Side-chain replacements in a nanobody designed against YhbY

The target is the gammaproteobacterial ribosome assembly RNA-binding protein YhbY, modelled as this sequence: MSKYTNKQIRHLRSLAHERKPVVIIGDKGLTQGVVDEIKNALEIHELIKVKIRTEEREDRNEMINLITQRTGSTQVQLVGHIVTLFKRSKEAKIPLPKS

The starting nanobody is: QVQLVESGGGLVQAGGSLRLSCAASGLTFSGVVMAWFRRAPGKEREFVAAIRWRIGFAYYADSVKGRFTISRDHAKNTVSLQMNSLRPEDTAVYYCAAGYLNPHSNVPSGSSYNYWGQGTRVTVSA

Backbone model:
Amino acid sequence: MSKYTNKQIRHLRSLAHERKPVVIIGDKGLTQGVVDEIKNALEIHELIKVKIRTEEREDRNEMINLITQRTGSTQVQLVGHIVTLFKRSKEAKIPLPKS
Amino acid sequence: QVQLVESGGGLVQAGGSLRLSCAASGLTFSGVVMAWFRRAPGKEREFVAAIRWRIGFAYYADSVKGRFTISRDHAKNTVSLQMNSLRPEDTAVYYCAAGYLNPHSNVPSGSSYNYWGQGTRVTVSA
Repeated sequence: MSKYTNKQIRHLRSLAHERKPVVIIGDKGLTQGVVDEIKNALEIHELIKVKIRTEEREDRNEMINLITQRTGSTQVQLVGHIVTLFKRSKEAKIPLPKS
Repeated sequence: QVQLVESGGGLVQAGGSLRLSCAASGLTFSGVVMAWFRRAPGKEREFVAAIRWRIGFAYYADSVKGRFTISRDHAKNTVSLQMNSLRPEDTAVYYCAAGYLNPHSNVPSGSSYNYWGQGTRVTVSA
């Protein structure tokens, strides 16, 4: 279920536009190390891009589902092989529009 | 026809290591989860580890976390279980299993798995 309003999602997409991927998922796949790396990046930046190097759309979709489930993040956008994820950190660094 | 064939079992002293292998044939690998379960004498079968074949995401029982590592080799259609720091309580017949589990499925439940190997015996001596 959607945790954020459409307005909040659009705001996050706008902020993400110029960001570069900070995590790359390669040939070894979605290892625990990769999951931990994403968790740490989310706590630091709240809004990140992850590049997923898979050949099949279904594998990418399965990875994204597991990533959001295990990191507690929300998928903001998927463009090609780059997924944008958001999770509010303890410091709540990125303000979201209230209405 | 799906076949899962385990190998690599044997006798090892406590503190030692052993590597199990499971060769899979006839299996459709899209969406498949491969798992290891074990059954000690007089006990119920219990979950050890699993890996989502295509994407490499792994699951571990708390009792083996940090000691066992599951991996897969796409070229050989095999799943392996590297068992380090073995203890006498790891003594069991180890079974390879396969099932088609979505991200919300109960991975540790044996009922989630449709295909099973015949098992390979691991004995860890004190």

The site is a largely helical surface of YhbY with an adjoining loop. In the nanobody's second binding loop, CDR2, Arg52 and Arg54 form salt bridges with target Glu62 and Asp59, respectively, while Ile55 and Phe57 meet a patch that includes target Leu30, Met63 and Leu66. Pro103 reaches the site from CDR3. All structures and binding outcomes here are computational predictions, not measurements. Residues are numbered sequentially along each chain, without an antibody scheme, and belong to the nanobody unless marked as the target's. Each mutant is made from, and compared with, the baseline: the best design so far.

The first mutant combines Arg54→Lys and Pro103→Ile. Arg54 pairs with target Asp59, and Pro103 rests against target Asn65 and Leu66. The mutant ranks higher and becomes the baseline. Both new residues keep those contacts, and Arg72 gains a hydrogen bond to the backbone of target Lys28. Isoleucine may fit the helix surface better than proline, but neither replacement is tested alone.

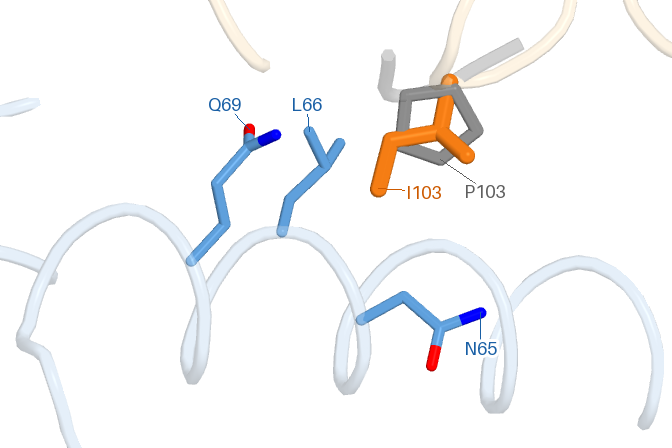
Pro103→Ile beside target Asn65, Leu66 and Gln69, with the old side chain gray, the new one orange and target residues blue. Throughout, dashed lines are the polar contacts of just the one model drawn; the text goes by what most predictions agree on, which may be fewer bonds.

Trp53→Tyr and Ala58→Ile alter residues with no lasting target contact, while the accompanying Lys54→Arg alters the partner of target Asp59. Together they are expected to help greatly, and all are carried forward. Positions 53 and 58 still lack steady contacts, and Arg54 keeps the salt bridge. Ser30 gains a hydrogen bond to target Asp59, Ile103 adds packing and a backbone hydrogen bond with target Gln69, and the Arg72 bond disappears. Arginine's broader charged group or a better-supported CDR2 could be responsible.

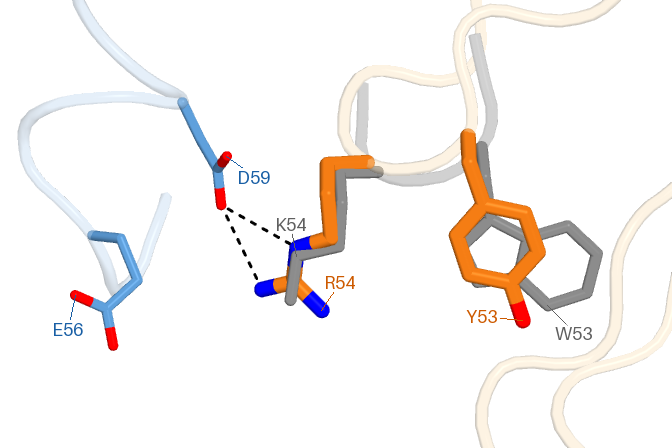
Lys54→Arg and Trp53→Tyr near target Glu56 and Asp59.

Next come Ile55→Asn and Tyr59→Leu. Ile55 lies against target Asp59, Glu62 and Met63 and shares a backbone-to-backbone hydrogen bond with target Leu30; Tyr59 only grazes target Leu66 and Arg70. This mutant ranks far lower and cannot be placed reliably on the target. A polar amide probably suits the space beside target Met63 poorly, although Leu59 may contribute.

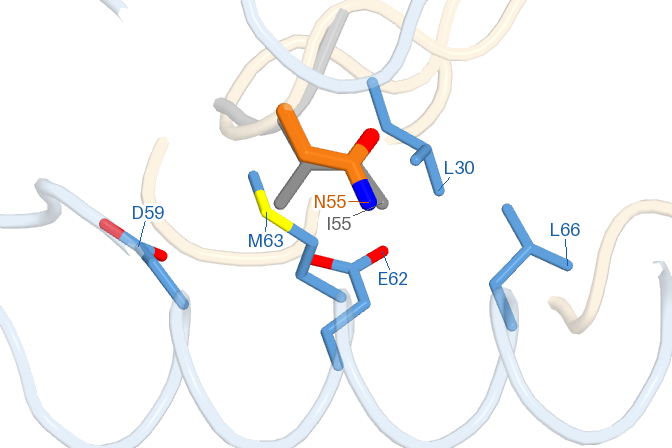
Ile55→Asn, laid onto the baseline pose, among target Leu30, Asp59, Glu62, Met63 and Leu66.

Arg52→Lys and Arg54→Lys preserve the positive charges paired with target Glu62 and Asp59. They are expected to hurt greatly. Lys52 keeps its salt bridge and lies against target Glu62 and Leu66, but Lys54 touches target Asp59 without bridging. Ile103 loses its hydrogen bond to target Gln69, while the Arg72 bond returns. Charge alone seems insufficient, though Lys54 does form its bridge in the first mutant, so its surroundings probably matter.

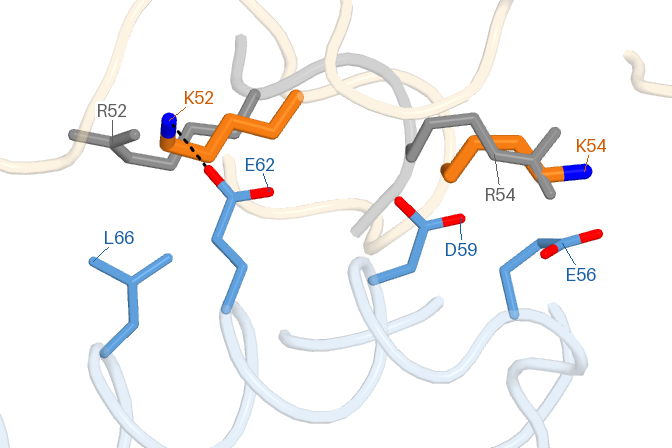
Arg52→Lys and Arg54→Lys with target Glu56, Asp59, Glu62 and Leu66.

Gly56→Leu, Tyr59→Asp and His104→Tyr change residues in light contact: Gly56 with target Lys28 and Leu30, Tyr59 with target Leu66 and Arg70, and His104 with target Gln69. The result ranks far lower. Leu56 now leans on target Lys28, the nanobody's new Asp59 forms a salt bridge with target Arg70, and Tyr104 stays marginal, while Ser30 loses its hydrogen bond. These contacts do not explain so large a drop; glycine may allow a backbone turn that leucine strains.

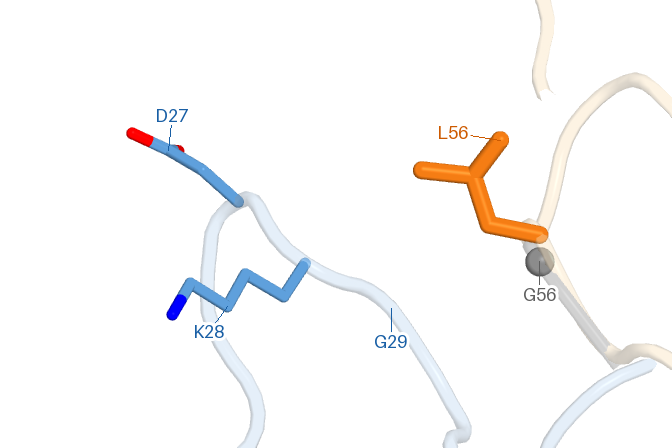
Gly56→Leu next to target Asp27, Lys28 and Gly29.

Gly31→Lys and Ile55→Arg add positive charge where Gly31 skims target Asp59 and Glu62 and Ile55 sits against those residues and target Met63. This pair ranks far below the baseline, with no dependable model of the complex. Despite the acidic neighbours, position 55 seems to call for a compact nonpolar side chain, though Lys31 could share the blame.

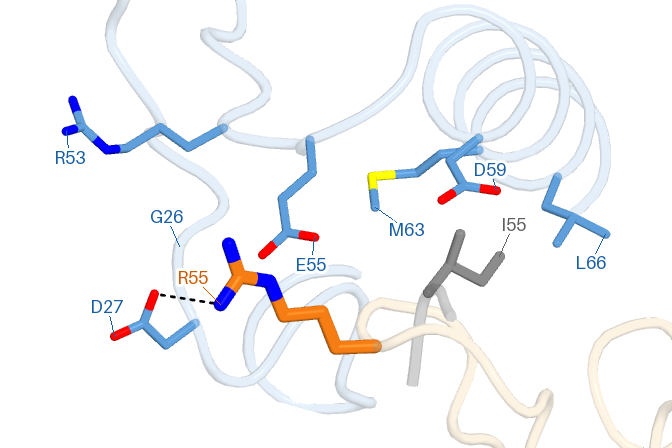
Ile55→Arg with target residues including Asp27, Asp59, Met63 and Leu66.

Another mutant carries Ser30→Lys, Gly56→Phe and Tyr59→Ser. Ser30 hydrogen-bonds to target Asp59, whereas Gly56 and Tyr59 only brush the site. The combination is expected to hurt severely, and its binding arrangement is uncertain. Bulk at position 56 is again a suspect, but both mutants testing it so far also remove Tyr59.

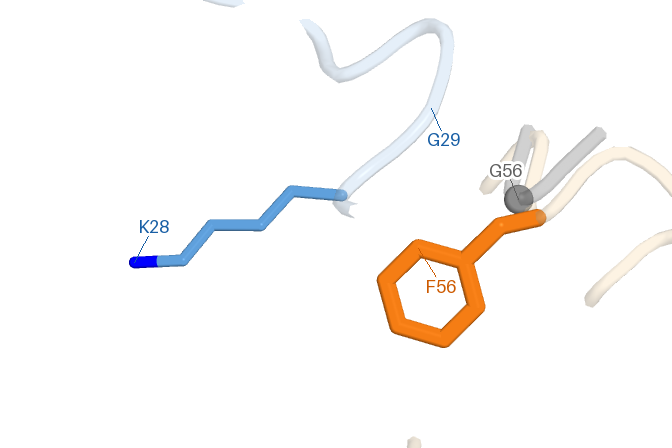
Gly56→Phe beside target Lys28 and Gly29.

Gly31→Arg is paired with Ile103→Gln. Gly31 lies at the edge of target Asp59 and Glu62, and Ile103 covers target Asn65, Leu66 and Gln69. Ranking higher, this mutant becomes the baseline. Arg31 forms a salt bridge with target Glu58 and lies along target Glu62; Gln103 retains the packing without the backbone hydrogen bond. Phe57 adds contact with target Thr31 and Gln32, Arg52 trades its salt bridge for contact with target Leu66, and Ser30 switches from target Asp59 to Glu58. Fuller coverage of the acidic patch plausibly helps, but neither replacement is isolated.

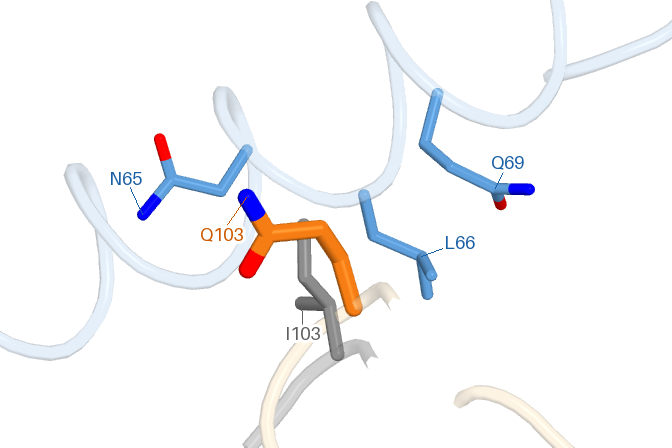
Ile103→Gln against target Asn65, Leu66 and Gln69.

Arg31→Gly and Phe57→Tyr replace the partner of target Glu58 and the ring lying across target Leu30, Thr31, Gln32, Leu66 and Arg70. The ranking is essentially unchanged, and the baseline stays. Gly31 scarcely reaches target Glu62, while Tyr57 contacts target Leu30, Val35, Leu66 and Arg70. Either the Arg31 bridge is worth little, or tyrosine offsets its loss.

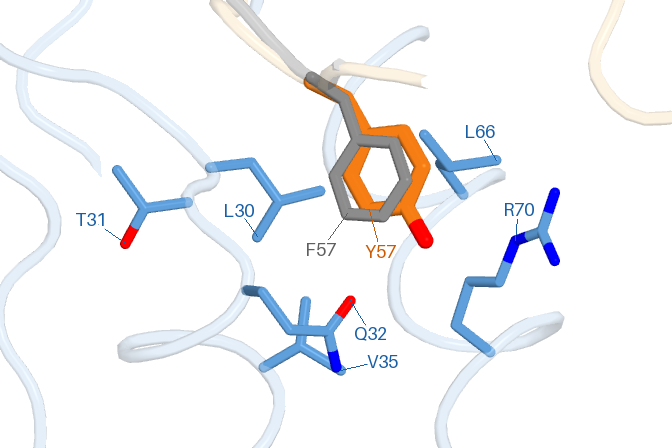
Phe57→Tyr among target Leu30, Thr31, Gln32, Val35, Leu66 and Arg70.

Phe57→Tyr, on that same patch, now accompanies Gln103→Phe, where glutamine meets target Asn65, Leu66 and Gln69. This version ranks lower. Tyr57 adds a hydrogen bond to target Arg70, Phe103 exchanges packing against target Gln69 for a backbone hydrogen bond, and Arg52 regains its bridge. The contacts offer no clear cause, although a rigid ring may fit position 103 less well.

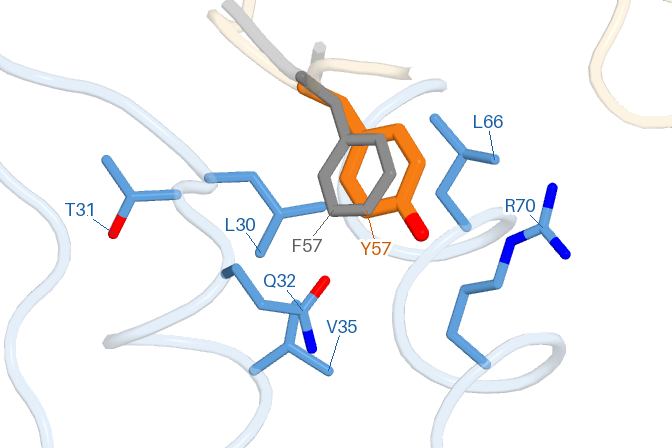
Phe57→Tyr with target Leu30, Thr31, Gln32, Val35, Leu66 and Arg70.

Arg52→Ile and Phe57→Gln alter residues that both touch target Leu66, with Phe57 also spanning target Leu30 and Arg70. The mutant ranks far lower, and no trustworthy pose emerges. Glutamine probably cannot cover the nonpolar patch as a ring does, and isoleucine removes a charge near target Glu62.

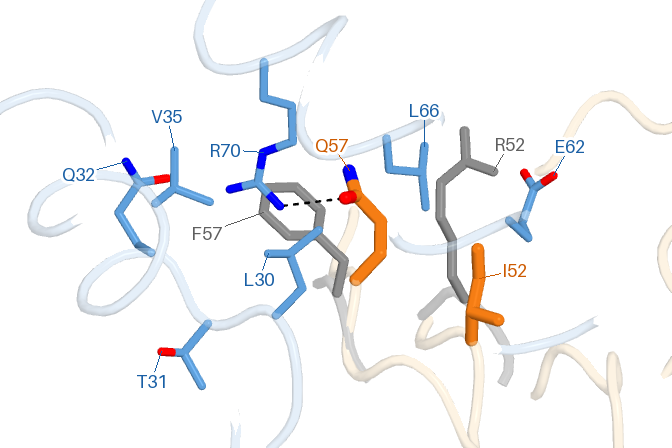
Phe57→Gln and Arg52→Ile near target residues including Leu30, Glu62, Leu66 and Arg70.

Ser30→Asn, Gly56→Tyr and Phe57→Met follow. Ser30 hydrogen-bonds to target Glu58, Gly56 just reaches target Leu30, and Phe57 covers the patch around target Leu30 and Leu66. These replacements are expected to hurt greatly, leaving the nanobody's placement unresolved. Losing both the flexible glycine and the neighbouring flat ring may disrupt how CDR2 sits.

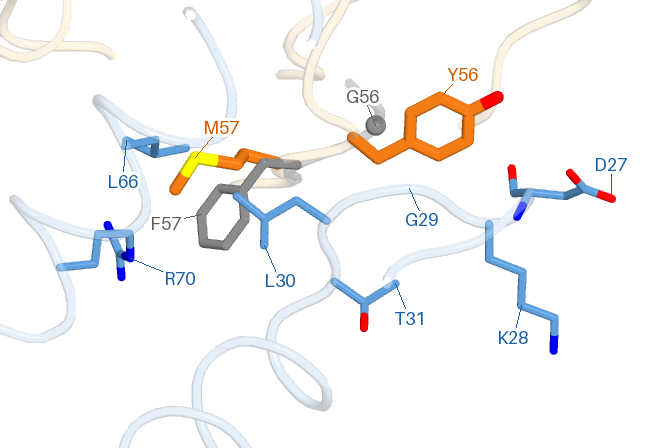
Phe57→Met and Gly56→Tyr, laid onto the baseline pose, near target residues including Lys28, Leu30, Leu66 and Arg70.

Arg54→Thr and Gln103→Val shorten the side chains facing target Asp59 and target Asn65, Leu66 and Gln69, respectively. The pair ranks far lower. Thr54 touches target Asp59 without a salt bridge, and Val103 no longer reaches target Gln69. Ser30 and Arg31 make hydrogen bonds to target Asp59 and Arg52 regains its bridge, but these shifts apparently cannot offset the lost charge and reach.

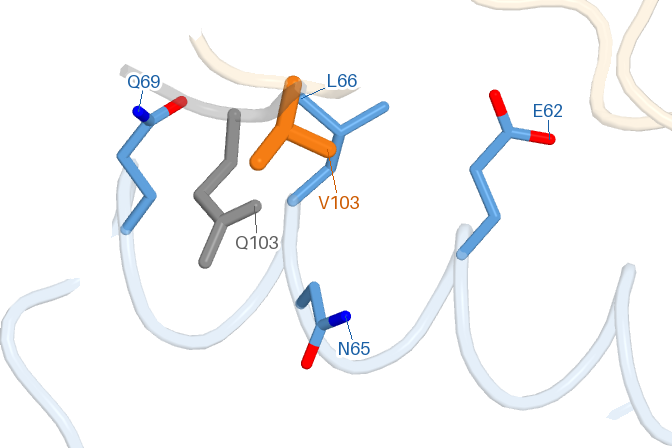
Gln103→Val beside target Glu62, Asn65, Leu66 and Gln69.

Ser30→Gly and Arg31→Gly remove the CDR1 side chains that engage target Glu58. This is expected to hurt. Gly30 makes no lasting contact and Gly31 only grazes target Glu62. Phe57 loses target Thr31 and Gln32, although Arg52 recovers its bridge and Gln103 gains a backbone hydrogen bond to target Gln69. Since Arg31→Gly is tolerated alongside Tyr57, the cost may come from releasing target Glu58 altogether or from loosening the loop.

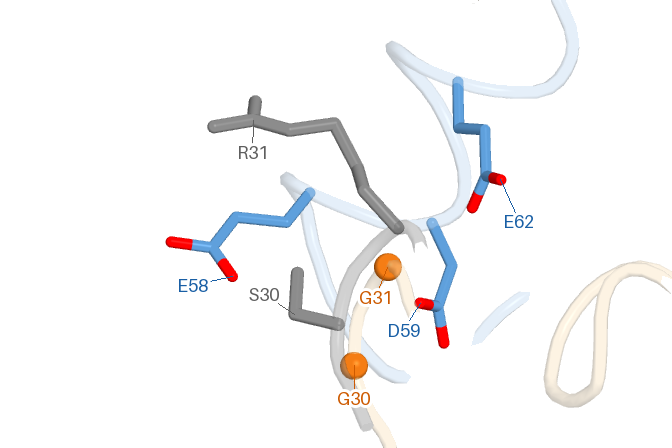
Arg31→Gly and Ser30→Gly opposite target Glu58, Asp59 and Glu62.

With Arg31→Asn and Arg54→His, the salt-bridge partners of target Glu58 and Asp59 become largely neutral. The mutant ranks lower. Asn31 makes only glancing contact, His54 keeps the packing and hydrogen-bonds to target Asp59, and Arg52 bridges to target Glu62 again. The histidine's bond may partly substitute for the charge pair, consistent with a smaller drop than in the Thr54 mutant.

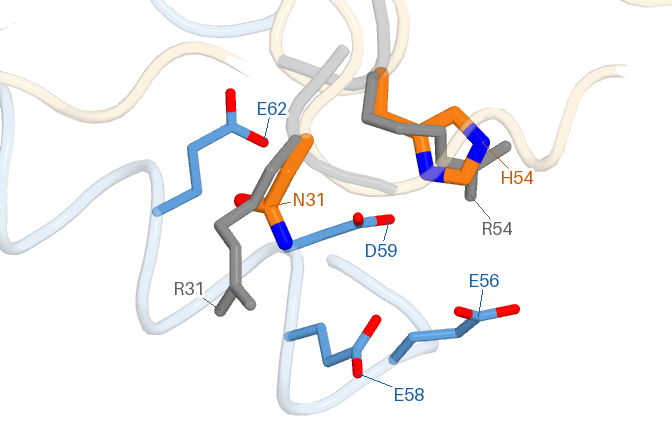
Arg54→His and Arg31→Asn with target Glu56, Glu58, Asp59 and Glu62.

Ile55→Trp and Gln103→Tyr put aromatic rings where isoleucine meets target Asp59, Glu62 and Met63 and glutamine meets target Asn65, Leu66 and Gln69. The result ranks far below the baseline and lacks a reliable pose. Tryptophan is probably too large for the space, and Tyr103 may add to the cost.

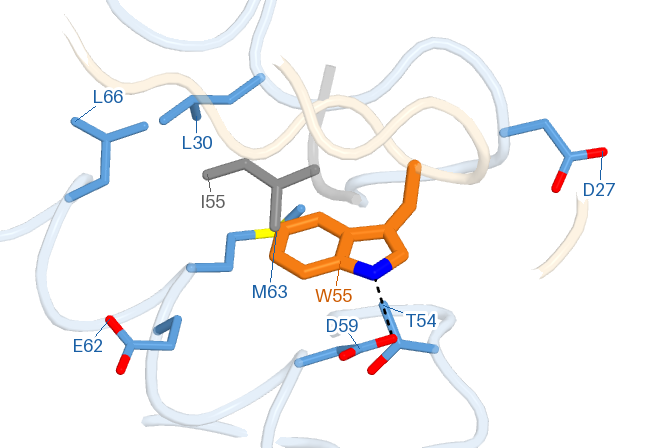
Ile55→Trp among target residues including Leu30, Asp59, Glu62, Met63 and Leu66.

Arg31→Ile and Phe57→Gly change the partner of target Glu58 and the ring over target Leu30 and Leu66. They are expected to hurt severely, and the complex cannot be modelled with confidence. Because other mutants lose Arg31 at smaller cost, uncovering the nonpolar patch is the likelier cause.

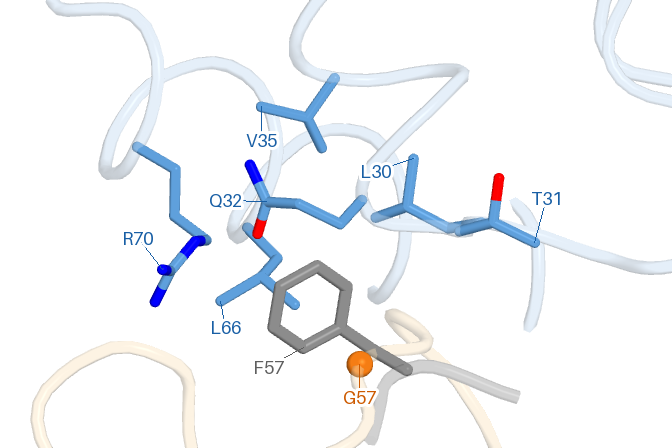
Phe57→Gly, laid onto the baseline pose, with target Leu30, Thr31, Gln32, Val35, Leu66 and Arg70.

Arg31→Tyr comes with His104→Trp. Arg31 engages target Glu58 and Glu62, while His104 hardly reaches target Gln69. This mutant ranks lower. Tyr31 contacts both glutamates and hydrogen-bonds to target Glu58. Trp104 spreads over target Glu62, Asn65, Leu66 and Gln69, and both it and Ser105 make backbone hydrogen bonds with target Arg70. However, Gln103 loses target Asn65 and Leu66, and Arg52 leaves target Leu66 for its bridge, so tryptophan may displace useful contacts as it adds its own.

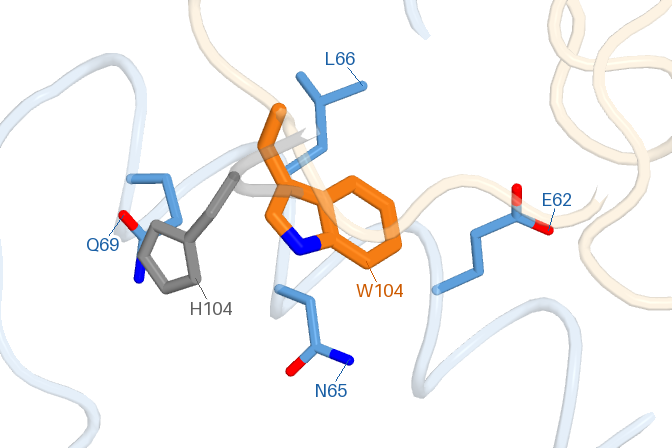
His104→Trp, with the baseline laid onto the new pose, beside target Glu62, Asn65, Leu66 and Gln69.

The best design overall ranks far higher than the start and differs from it by Gly31→Arg, Trp53→Tyr, Ala58→Ile and Pro103→Gln. Its interface is predicted with confidence, and its sequence is: QVQLVESGGGLVQAGGSLRLSCAASGLTFSRVVMAWFRRAPGKEREFVAAIRYRIGFIYYADSVKGRFTISRDHAKNTVSLQMNSLRPEDTAVYYCAAGYLNQHSNVPSGSSYNYWGQGTRVTVSA

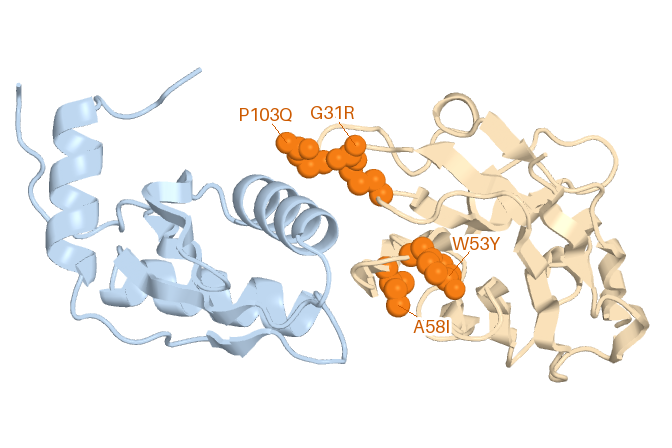
The whole final complex, with the target pale blue, the nanobody pale orange and side chains that differ from the start as orange spheres.

The predictions favor a nonpolar centre flanked by positive charge, carried mainly by CDR2. They favor compact, branched Ile55 against target Met63, with its backbone bonded to target Leu30, and an aromatic ring at 57, phenylalanine or possibly tyrosine, across target Leu30, Leu66 and Arg70. On the acidic side, they favor Arg54 at target Asp59 and Arg52 near target Glu62 and Leu66, with Ser30 and Arg31 at target Glu58 in an apparently supporting role. Position 103 seems suited to a medium-sized side chain, glutamine or isoleucine, spanning target Asn65, Leu66 and Gln69. Tyr53 and Ile58 belong to the favored design without steady contacts of their own.

Because every mutant combines replacements, these preferences are inferences. The predictions disfavor polar or bulky residues at 55, bulk in place of Gly56, loss of the ring at 57 and neutral residues at 54. Mutants that replace Tyr59 or put large rings at 103 or 104 also rank lower, even when they add contacts.